# A nanobody against a Rhodococcus DUF3263 protein

An aspartate in a loop, with nanobody residues gathered around it, marks a mostly helical site on the DUF3263 domain-containing protein from Rhodococcus sp. 4CII. All structures and binding effects here are computed estimates that no experiment has checked.

Target: MDMSRVDGFDSSMLEFARRWLPFGGPRAGDILVEFGMTVTQYELRLLALIDSTDSRTMPEADRAKLRAQLVERDSNRRPHLAQP

Starting nanobody: QVQLVESGGGLVQPGGRLRLSCAASGFTTRPILMQWYRQSPGTERELVAAIFTRSGLTDYGDSVKGRFTISRDNAKTTVYLEMNSLKPEDTATYYCSARHSYQKYWGRGTQVTVSS

Computed backbone of the complex, before any changes:
Amino acid sequence: MDMSRVDGFDSSMLEFARRWLPFGGPRAGDILVEFGMTVTQYELRLLALIDSTDSRTMPEADRAKLRAQLVERDSNRRPHLAQP
Amino acid sequence: QVQLVESGGGLVQPGGRLRLSCAASGFTTRPILMQWYRQSPGTERELVAAIFTRSGLTDYGDSVKGRFTISRDNAKTTVYLEMNSLKPEDTATYYCSARHSYQKYWGRGTQVTVSS
């Protein structure tokens, strides 16, 4: 398996995200302890990882579920109006 | 400045079709995610569809799966929503949105009315 394009930190984030999938995602405290990140930092980084080919090490069904979960959580953030 | 401009809304009969467009301009780097939302009077805004701008991966709201398709034109940074088998409950203002880093941008919306 060629893992050269997925570093250990990104792999840890994806595995962590996968483990929390059945529970609707991790809590803020769990994210802070594990990665030193806010929920927003974590979720936006995961959105970028899901958009890359590097997330293919996760089974397809789990990737799809995580993707849907992240999109839904992003939709619940306080919206900003488009600037003129 | 960043602008998202929706077009393609209108009045259509039940069972009809419409294609919405969202033209994005003013981004210095590519947004991660582009989305369509809709809102009817007296309801909360709901996610309709999303597309990841690098990979092209998509997600849909349950009420529109199988009827609506989100797509994009990479060359022009335009996102589309193909709406088929339209129903009166699809009547809403449709908004384009983009996630760029910590910022979420919104268009002004385009009205879709499904009525006989």
């Amino acid at each position: 398996m060629d893992m050269s394009r997925v570093d250990g930190f990104d792999s840890s984030m994806l595995e962590f995200a996968r483990r929390w999938l059945p529970f609707g995602g991790p809590r803020a405290g769990d994210i802070l302890v594990e990665f030193g990140m806010t929920v927003t930092q974590y979720e936006l980084r995961l959105l970028a990882l899901i958009d890359s080919t590097d997330s293919r090490t996760m089974p397809e069904a789990d990737r799809a579920k995580l993707r849907a979960q992240l999109v839904e959580r992003d939709s619940n953030r306080r919206p900003h109006l488009a600037q003129p | 400045q960043v602008q998202l401009v929706e077009s393609g809304g209108g009045l259509v009969q039940p069972g009809g079709r419409l294609r919405l467009s969202c033209a994005a301009s003013g981004f210095t780097t590519r947004p991660i995610l582009m989305q369509w939302y809709r809102q009817s009077p007296g309801t909360e805004r709901e996610l309709v569809a999303a597309i990841f701008t690098r990979s092209g991966l998509t997600d849909y709201g349950d009420s529109v799966k199988g009827r609506f398709t989100i797509s994009r034109d990479n060359a022009k940074t335009t996102v589309y929503l193909e709406m088929n088998s339209l129903k009166p409950e699809d009547t809403a203002t449709y908004y384009c949105s983009a996630r760029h880093s910590y910022q979420k941008y919104w268009g002004r919306g385009t009205q879709v009315t499904v009525s006989s």

Numbering is sequential along each chain, with no antibody scheme. Substitutions are always in the nanobody, and each candidate is compared with the incumbent, the best design so far.

## p.Asp59Gln + p.Arg99Tyr

CDR2's Asp59 pairs with target Arg67, and CDR3's Arg99 with target Asp74. What if both become neutral?

Predicted binding is greatly reduced. The candidate has no reliable pose, perhaps because both salt bridges disappear together.

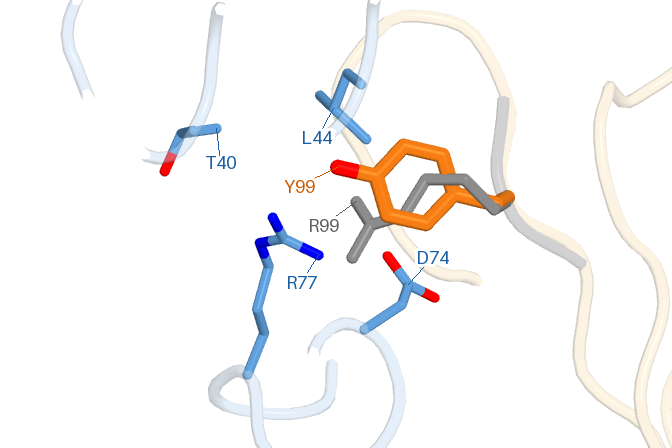
p.Arg99Tyr overlaid on the incumbent's pose near target Leu44, Asp74 and Arg77, with the old side chain gray, the new orange and target residues blue. The close-ups each come from a single predicted structure, whose polar contacts are dashed; the text counts only contacts that most of the models share.

## p.Ile32Val + p.Phe52Leu

CDR1's Ile32 touches target Leu47, while CDR2's Phe52 spans target Leu47, Ile50, Asp51, Arg67 and Val71. How do smaller hydrophobic residues fare?

Computed binding goes up, making this the incumbent. Val32 meets target Ala48 and Asp51, Leu52 keeps Asp51 and Arg67, and the nanobody's Leu33 shifts from target Val71 to Asp74. These contacts do not clearly explain the gain.

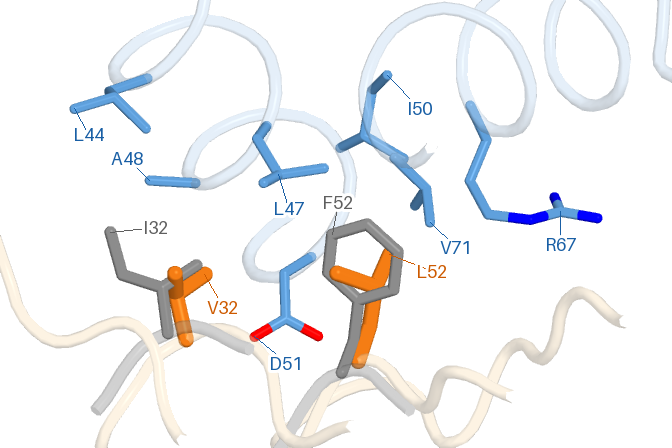
p.Phe52Leu and p.Ile32Val beside target Leu47, Ala48, Asp51 and Arg67.

## p.Leu33Phe + p.Thr53Met

CDR1's Leu33 rests against target Asp74, and CDR2's Thr53 grazes target Asp51. What does extra bulk do here?

The predicted loss is large, and the pose is uncertain. Either larger side chain may crowd the interface.

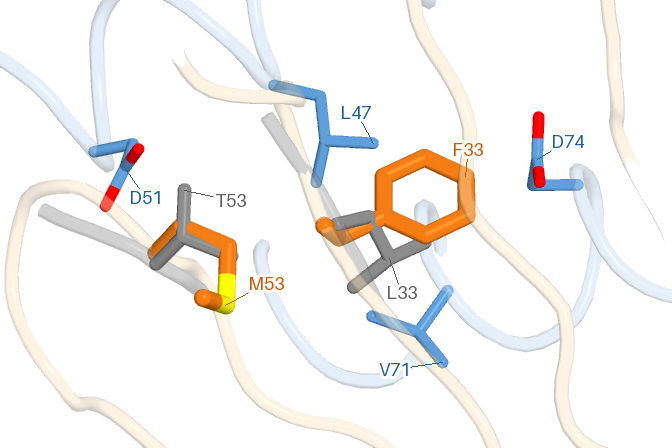
p.Leu33Phe and p.Thr53Met overlaid on the incumbent's pose near target Asp51, Val71 and Asp74.

## p.Leu52Arg + p.Arg99Lys

The nanobody's Leu52 touches target Asp51 and Arg67; its Arg99 contacts target Leu44 and Asp74, near Arg77. What follows from adding one positive charge and reshaping another?

The pair is predicted to be strongly deleterious, with no dependable pose. Arg52 might be repelled by target Arg67, and lysine might not reproduce arginine's broad hydrogen bonding.

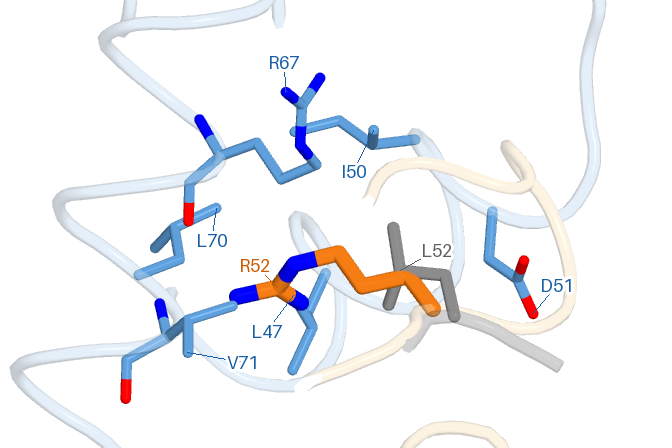
p.Leu52Arg overlaid on the incumbent's pose near target Leu47, Asp51 and Arg67.

## p.Tyr102Phe + p.Lys104Tyr

In CDR3, Tyr102 lies against target Thr40, Gln41 and Leu44, while Lys104 holds target Asp74 by a salt bridge and a backbone hydrogen bond. How do these aromatic replacements compare?

Computed binding drops steeply, and placement becomes unreliable. Losing the lysine's charge is a plausible cause, though the missing hydroxyl at 102 could contribute.

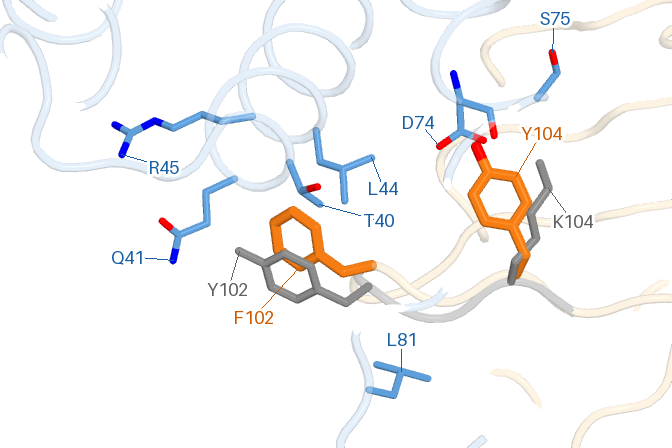
p.Lys104Tyr and p.Tyr102Phe overlaid on the incumbent's pose near target Thr40, Gln41, Leu44 and Asp74.

## p.Leu52Ile + p.Lys104Val

The nanobody's Leu52 meets target Asp51 and Arg67, and its Lys104 pairs with target Asp74. What happens with β-branched residues at both?

Another large predicted loss follows, without a trustworthy pose. Valine cannot form the salt bridge, although isoleucine's shape may also matter.

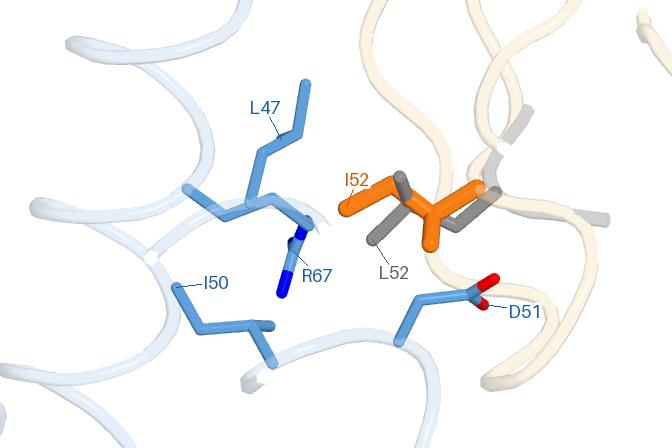
p.Leu52Ile overlaid on the incumbent's pose near target Leu47, Ile50, Asp51 and Arg67.

## p.Leu57Asp + p.Asp59Trp

CDR2's Leu57 touches target Arg67, while Asp59 pairs with that arginine and touches target Ala68. What if the acid moves to 57 and a ring takes its place?

Predicted binding is improved, and both substitutions are carried forward. Asp57 forms salt bridges with target Arg63 and Arg67. Trp59 covers target Ala68, Val71 and Glu72, hydrogen-bonding to the last. The nanobody's Val32 and Leu33 also reach target Leu47 and Val71, respectively. The relocated acid probably preserves charge pairing while freeing position 59 to cover the helix.

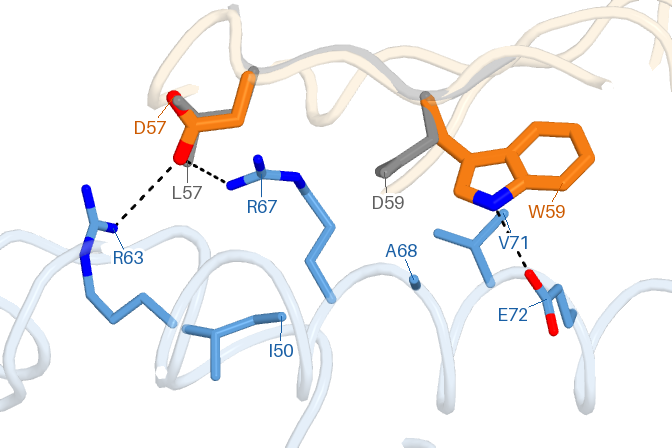
p.Asp59Trp and p.Leu57Asp with target Arg63, Arg67, Ala68, Val71 and Glu72.

## p.Leu52Phe + p.Ser55Met

The nanobody's Leu52 now touches target Leu47, Ile50, Asp51 and Arg67. CDR2's Ser55 hydrogen-bonds to Asp51, including through a backbone contact. How do larger nonpolar residues do?

A predicted gain makes this the new incumbent. Phe52 extends to target Val71. Met55 gives up the hydroxyl's bond but keeps the backbone one and reaches target Ser52, Thr53 and Arg56. Broader packing seems to outweigh that loss and the loss of a backbone bond between nanobody Thr58 and target Arg67.

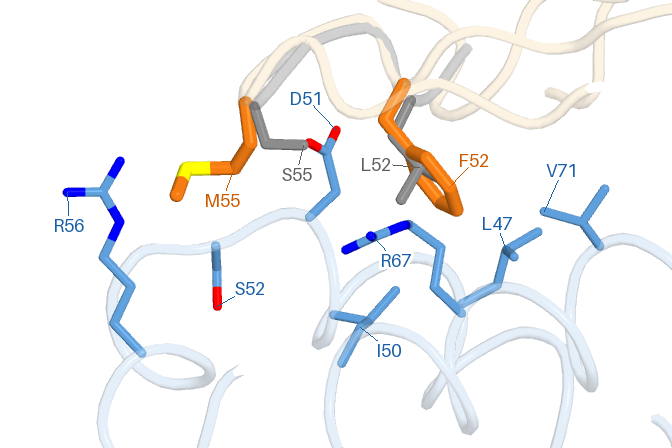
p.Leu52Phe and p.Ser55Met with target Leu47, Asp51, Ser52, Arg56 and Val71.

## p.Thr53Gln + p.Thr58Gln

In CDR2, Thr53 only brushes target Asp51, and Thr58 has no lasting contact. What do glutamines change?

Predicted binding is sharply reduced. Neither glutamine adds a contact. Elsewhere, nanobody Gln35 gains a hydrogen bond to target Asp74, but Trp59 loses its bond to target Glu72, and Leu33 and Tyr102 lose target Val71 and Thr40. The effect may be indirect, through loop shape.

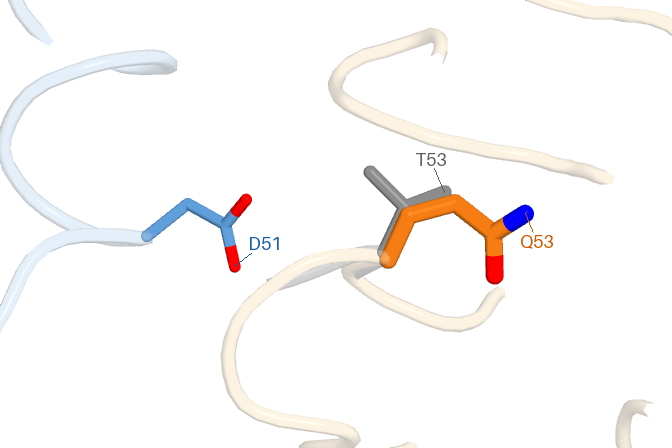
p.Thr53Gln beside target Asp51.

## p.Phe52Tyr + p.Ser101Ile

The nanobody's Phe52 sits among target Leu47, Ile50, Asp51, Arg67 and Val71, and CDR3's Ser101 skims target Leu44. What comes of adding a hydroxyl to one and bulk to the other?

Computed binding goes far down. Tyr52 keeps the ring's contacts and bonds to the backbone of target Arg67, while Ile101 remains peripheral. Nanobody Asp57 now lies near target Asp51, a like charge, and Tyr102 loses target Thr40. These shifts only partly explain so large a loss.

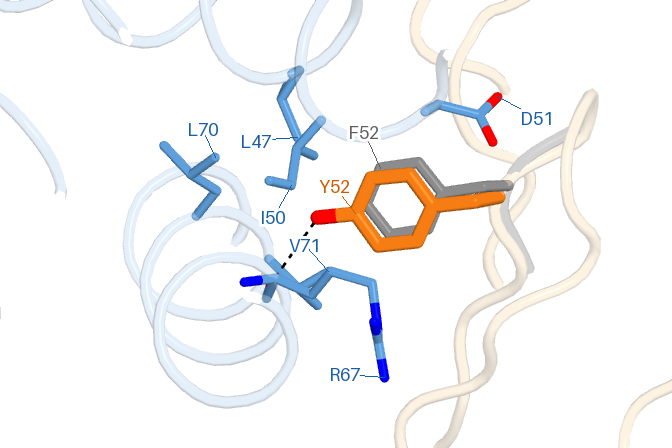
p.Phe52Tyr among target Leu47, Ile50, Asp51, Arg67 and Val71.

## p.Ser101Gly + p.Lys104Arg

CDR3's Ser101 hardly meets target Leu44, while Lys104 bonds to the side chain and backbone of target Asp74. How do glycine and arginine compare?

Predicted binding is essentially unchanged, so the incumbent stays. Gly101 remains marginal, and Arg104 reproduces the lysine's interactions, suggesting that either positive residue serves.

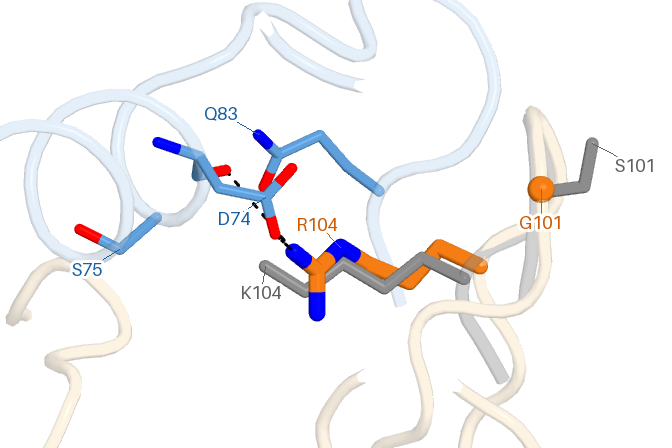
p.Lys104Arg and p.Ser101Gly with target Asp74, Ser75 and Gln83.

## p.Ala50Ile + p.Arg99Lys

CDR2's Ala50 lightly touches target Val71, and CDR3's Arg99 contacts target Leu44 and Asp74. What do a bigger hydrophobe and a different base offer?

They are predicted to be highly deleterious, leaving the pose unresolved. Isoleucine may crowd the interface. Both candidates with Lys99 fare badly, hinting that charge alone is insufficient there, though neither isolates it.

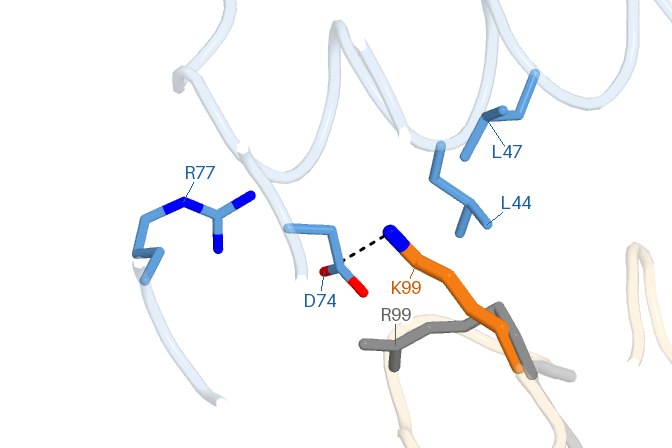
p.Arg99Lys near target Leu44, Leu47, Asp74 and Arg77.

## p.Phe52Thr + p.Met55Lys

The nanobody's Phe52 spans target Leu47 to Val71, and its Met55 lies along target Asp51, Ser52, Thr53 and Arg56. How do polar replacements fare?

The result is a large predicted loss. Thr52 hydrogen-bonds to target Asp51 but drops the ring's other contacts. Lys55 bonds to the backbone of target Thr53 yet approaches the like-charged Arg63. The new bonds probably cannot repay lost packing and repulsion.

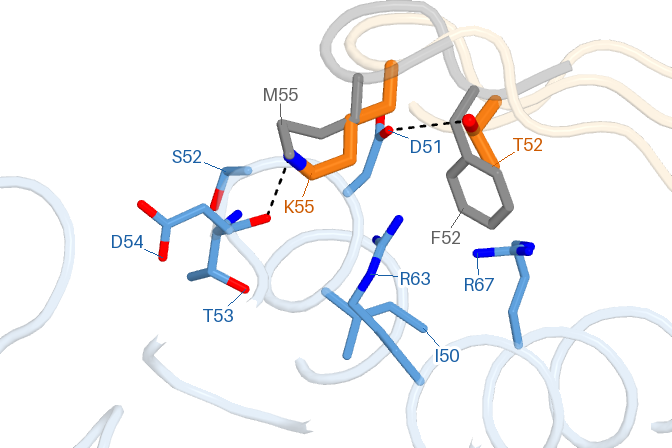
p.Met55Lys and p.Phe52Thr near target Asp51, Thr53, Arg63 and Arg67.

## p.Trp59Asp + p.Lys104Gln

The nanobody's Trp59 covers target Ala68, Val71 and Glu72, and its Lys104 pairs with target Asp74. What about the original acid at 59 and an amide at 104?

Predicted binding is greatly reduced, with no convincing pose. Losing both the ring's packing and the salt bridge is the likely reason.

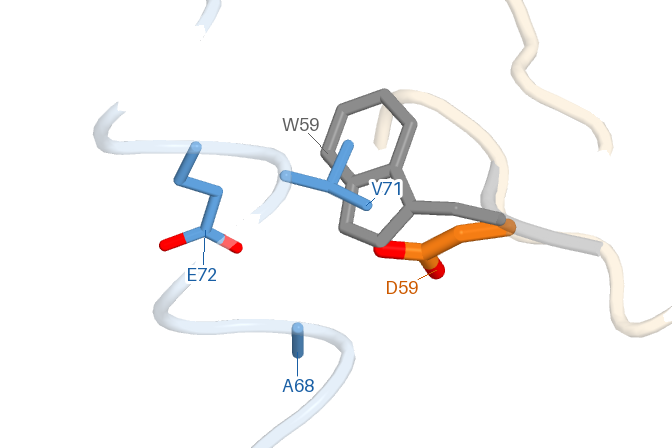
p.Trp59Asp overlaid on the incumbent's pose near target Ala68, Val71 and Glu72.

## p.Gly56Thr + p.Arg99Val

CDR2's Gly56 grazes target Asp51, while CDR3's Arg99 touches target Leu44 and pairs with Asp74. What do short, branched residues do here?

Computed binding falls heavily, and the pose is in doubt. Valine removes the salt bridge, and threonine may restrict a backbone shape that glycine allows.

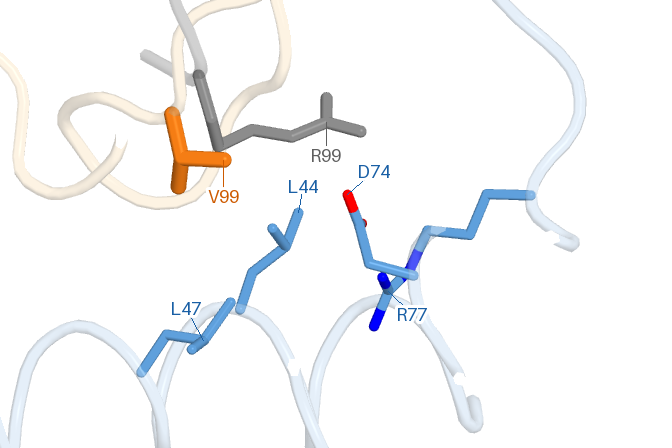
p.Arg99Val near target Leu44, Leu47, Asp74 and Arg77.

## p.Met55Asp + p.Asp57Glu

The nanobody's Met55 lies along the target's Asp51 loop, and its Asp57 pairs with target Arg63 and Arg67. What if CDR2 gains one acid and lengthens another?

Computed binding goes down, though less steeply than in the other losses. Both acids pair with target Arg67, but the Arg63 bridge and the methionine's packing vanish. Asp55 sits near target Asp51, and repulsion may explain why nanobody Arg54 loses its backbone bond there.

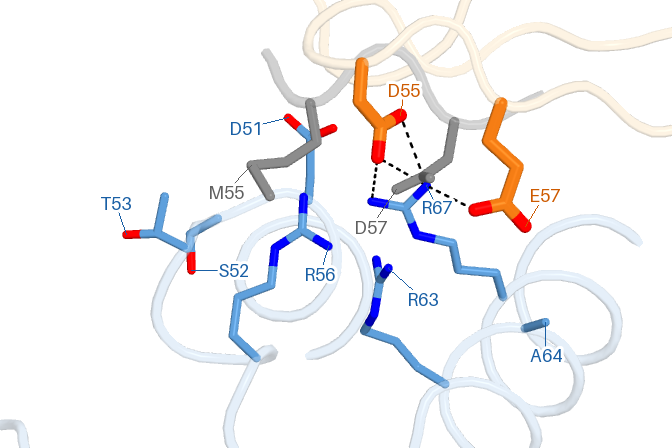
p.Met55Asp and p.Asp57Glu near target Asp51, Arg63 and Arg67.

## What the predictions favor

The best design carries p.Ile32Val + p.Ser55Met + p.Leu57Asp + p.Asp59Trp, with Phe52 restored. Its modeled interface is confident, and its predicted binding is far better than the starting nanobody's.

Final nanobody: QVQLVESGGGLVQPGGRLRLSCAASGFTTRPVLMQWYRQSPGTERELVAAIFTRMGDTWYGDSVKGRFTISRDNAKTTVYLEMNSLKPEDTATYYCSARHSYQKYWGRGTQVTVSS

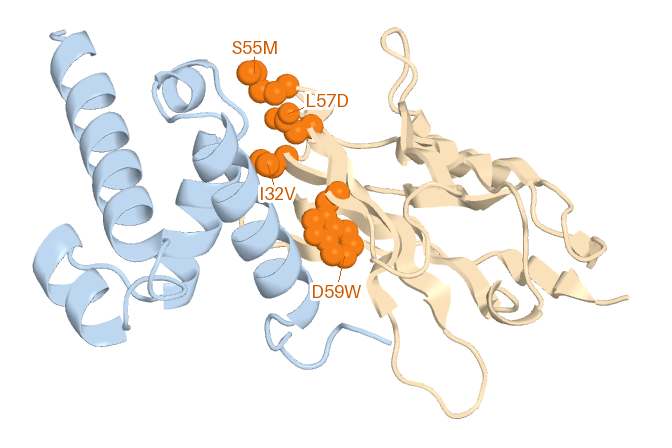
The final complex, with the target pale blue, the nanobody pale orange and side chains that differ from the start as orange spheres.

Because substitutions come in pairs, individual preferences remain inferences. In CDR2, the predictions favor a hydrophobic residue at 52, Phe or Leu, between target Leu47 and Arg67. They also favor methionine at 55 along the Asp51 loop, aspartate at 57 facing Arg63 and Arg67, and tryptophan at 59 over Ala68, Val71 and Glu72.

In CDR3, they favor positive charge around target Asp74, from arginine at 99 and lysine or arginine at 104, with Tyr102 retained against target Leu44. In CDR1, Val32 and Leu33 supply modest hydrophobic contacts.

The predictions argue against replacing Arg99, neutralizing 104, making 52 polar or charging 55. Enlarging residues that scarcely reach the target, such as 50, 53, 56, 58 and 101, also accompanies predicted losses.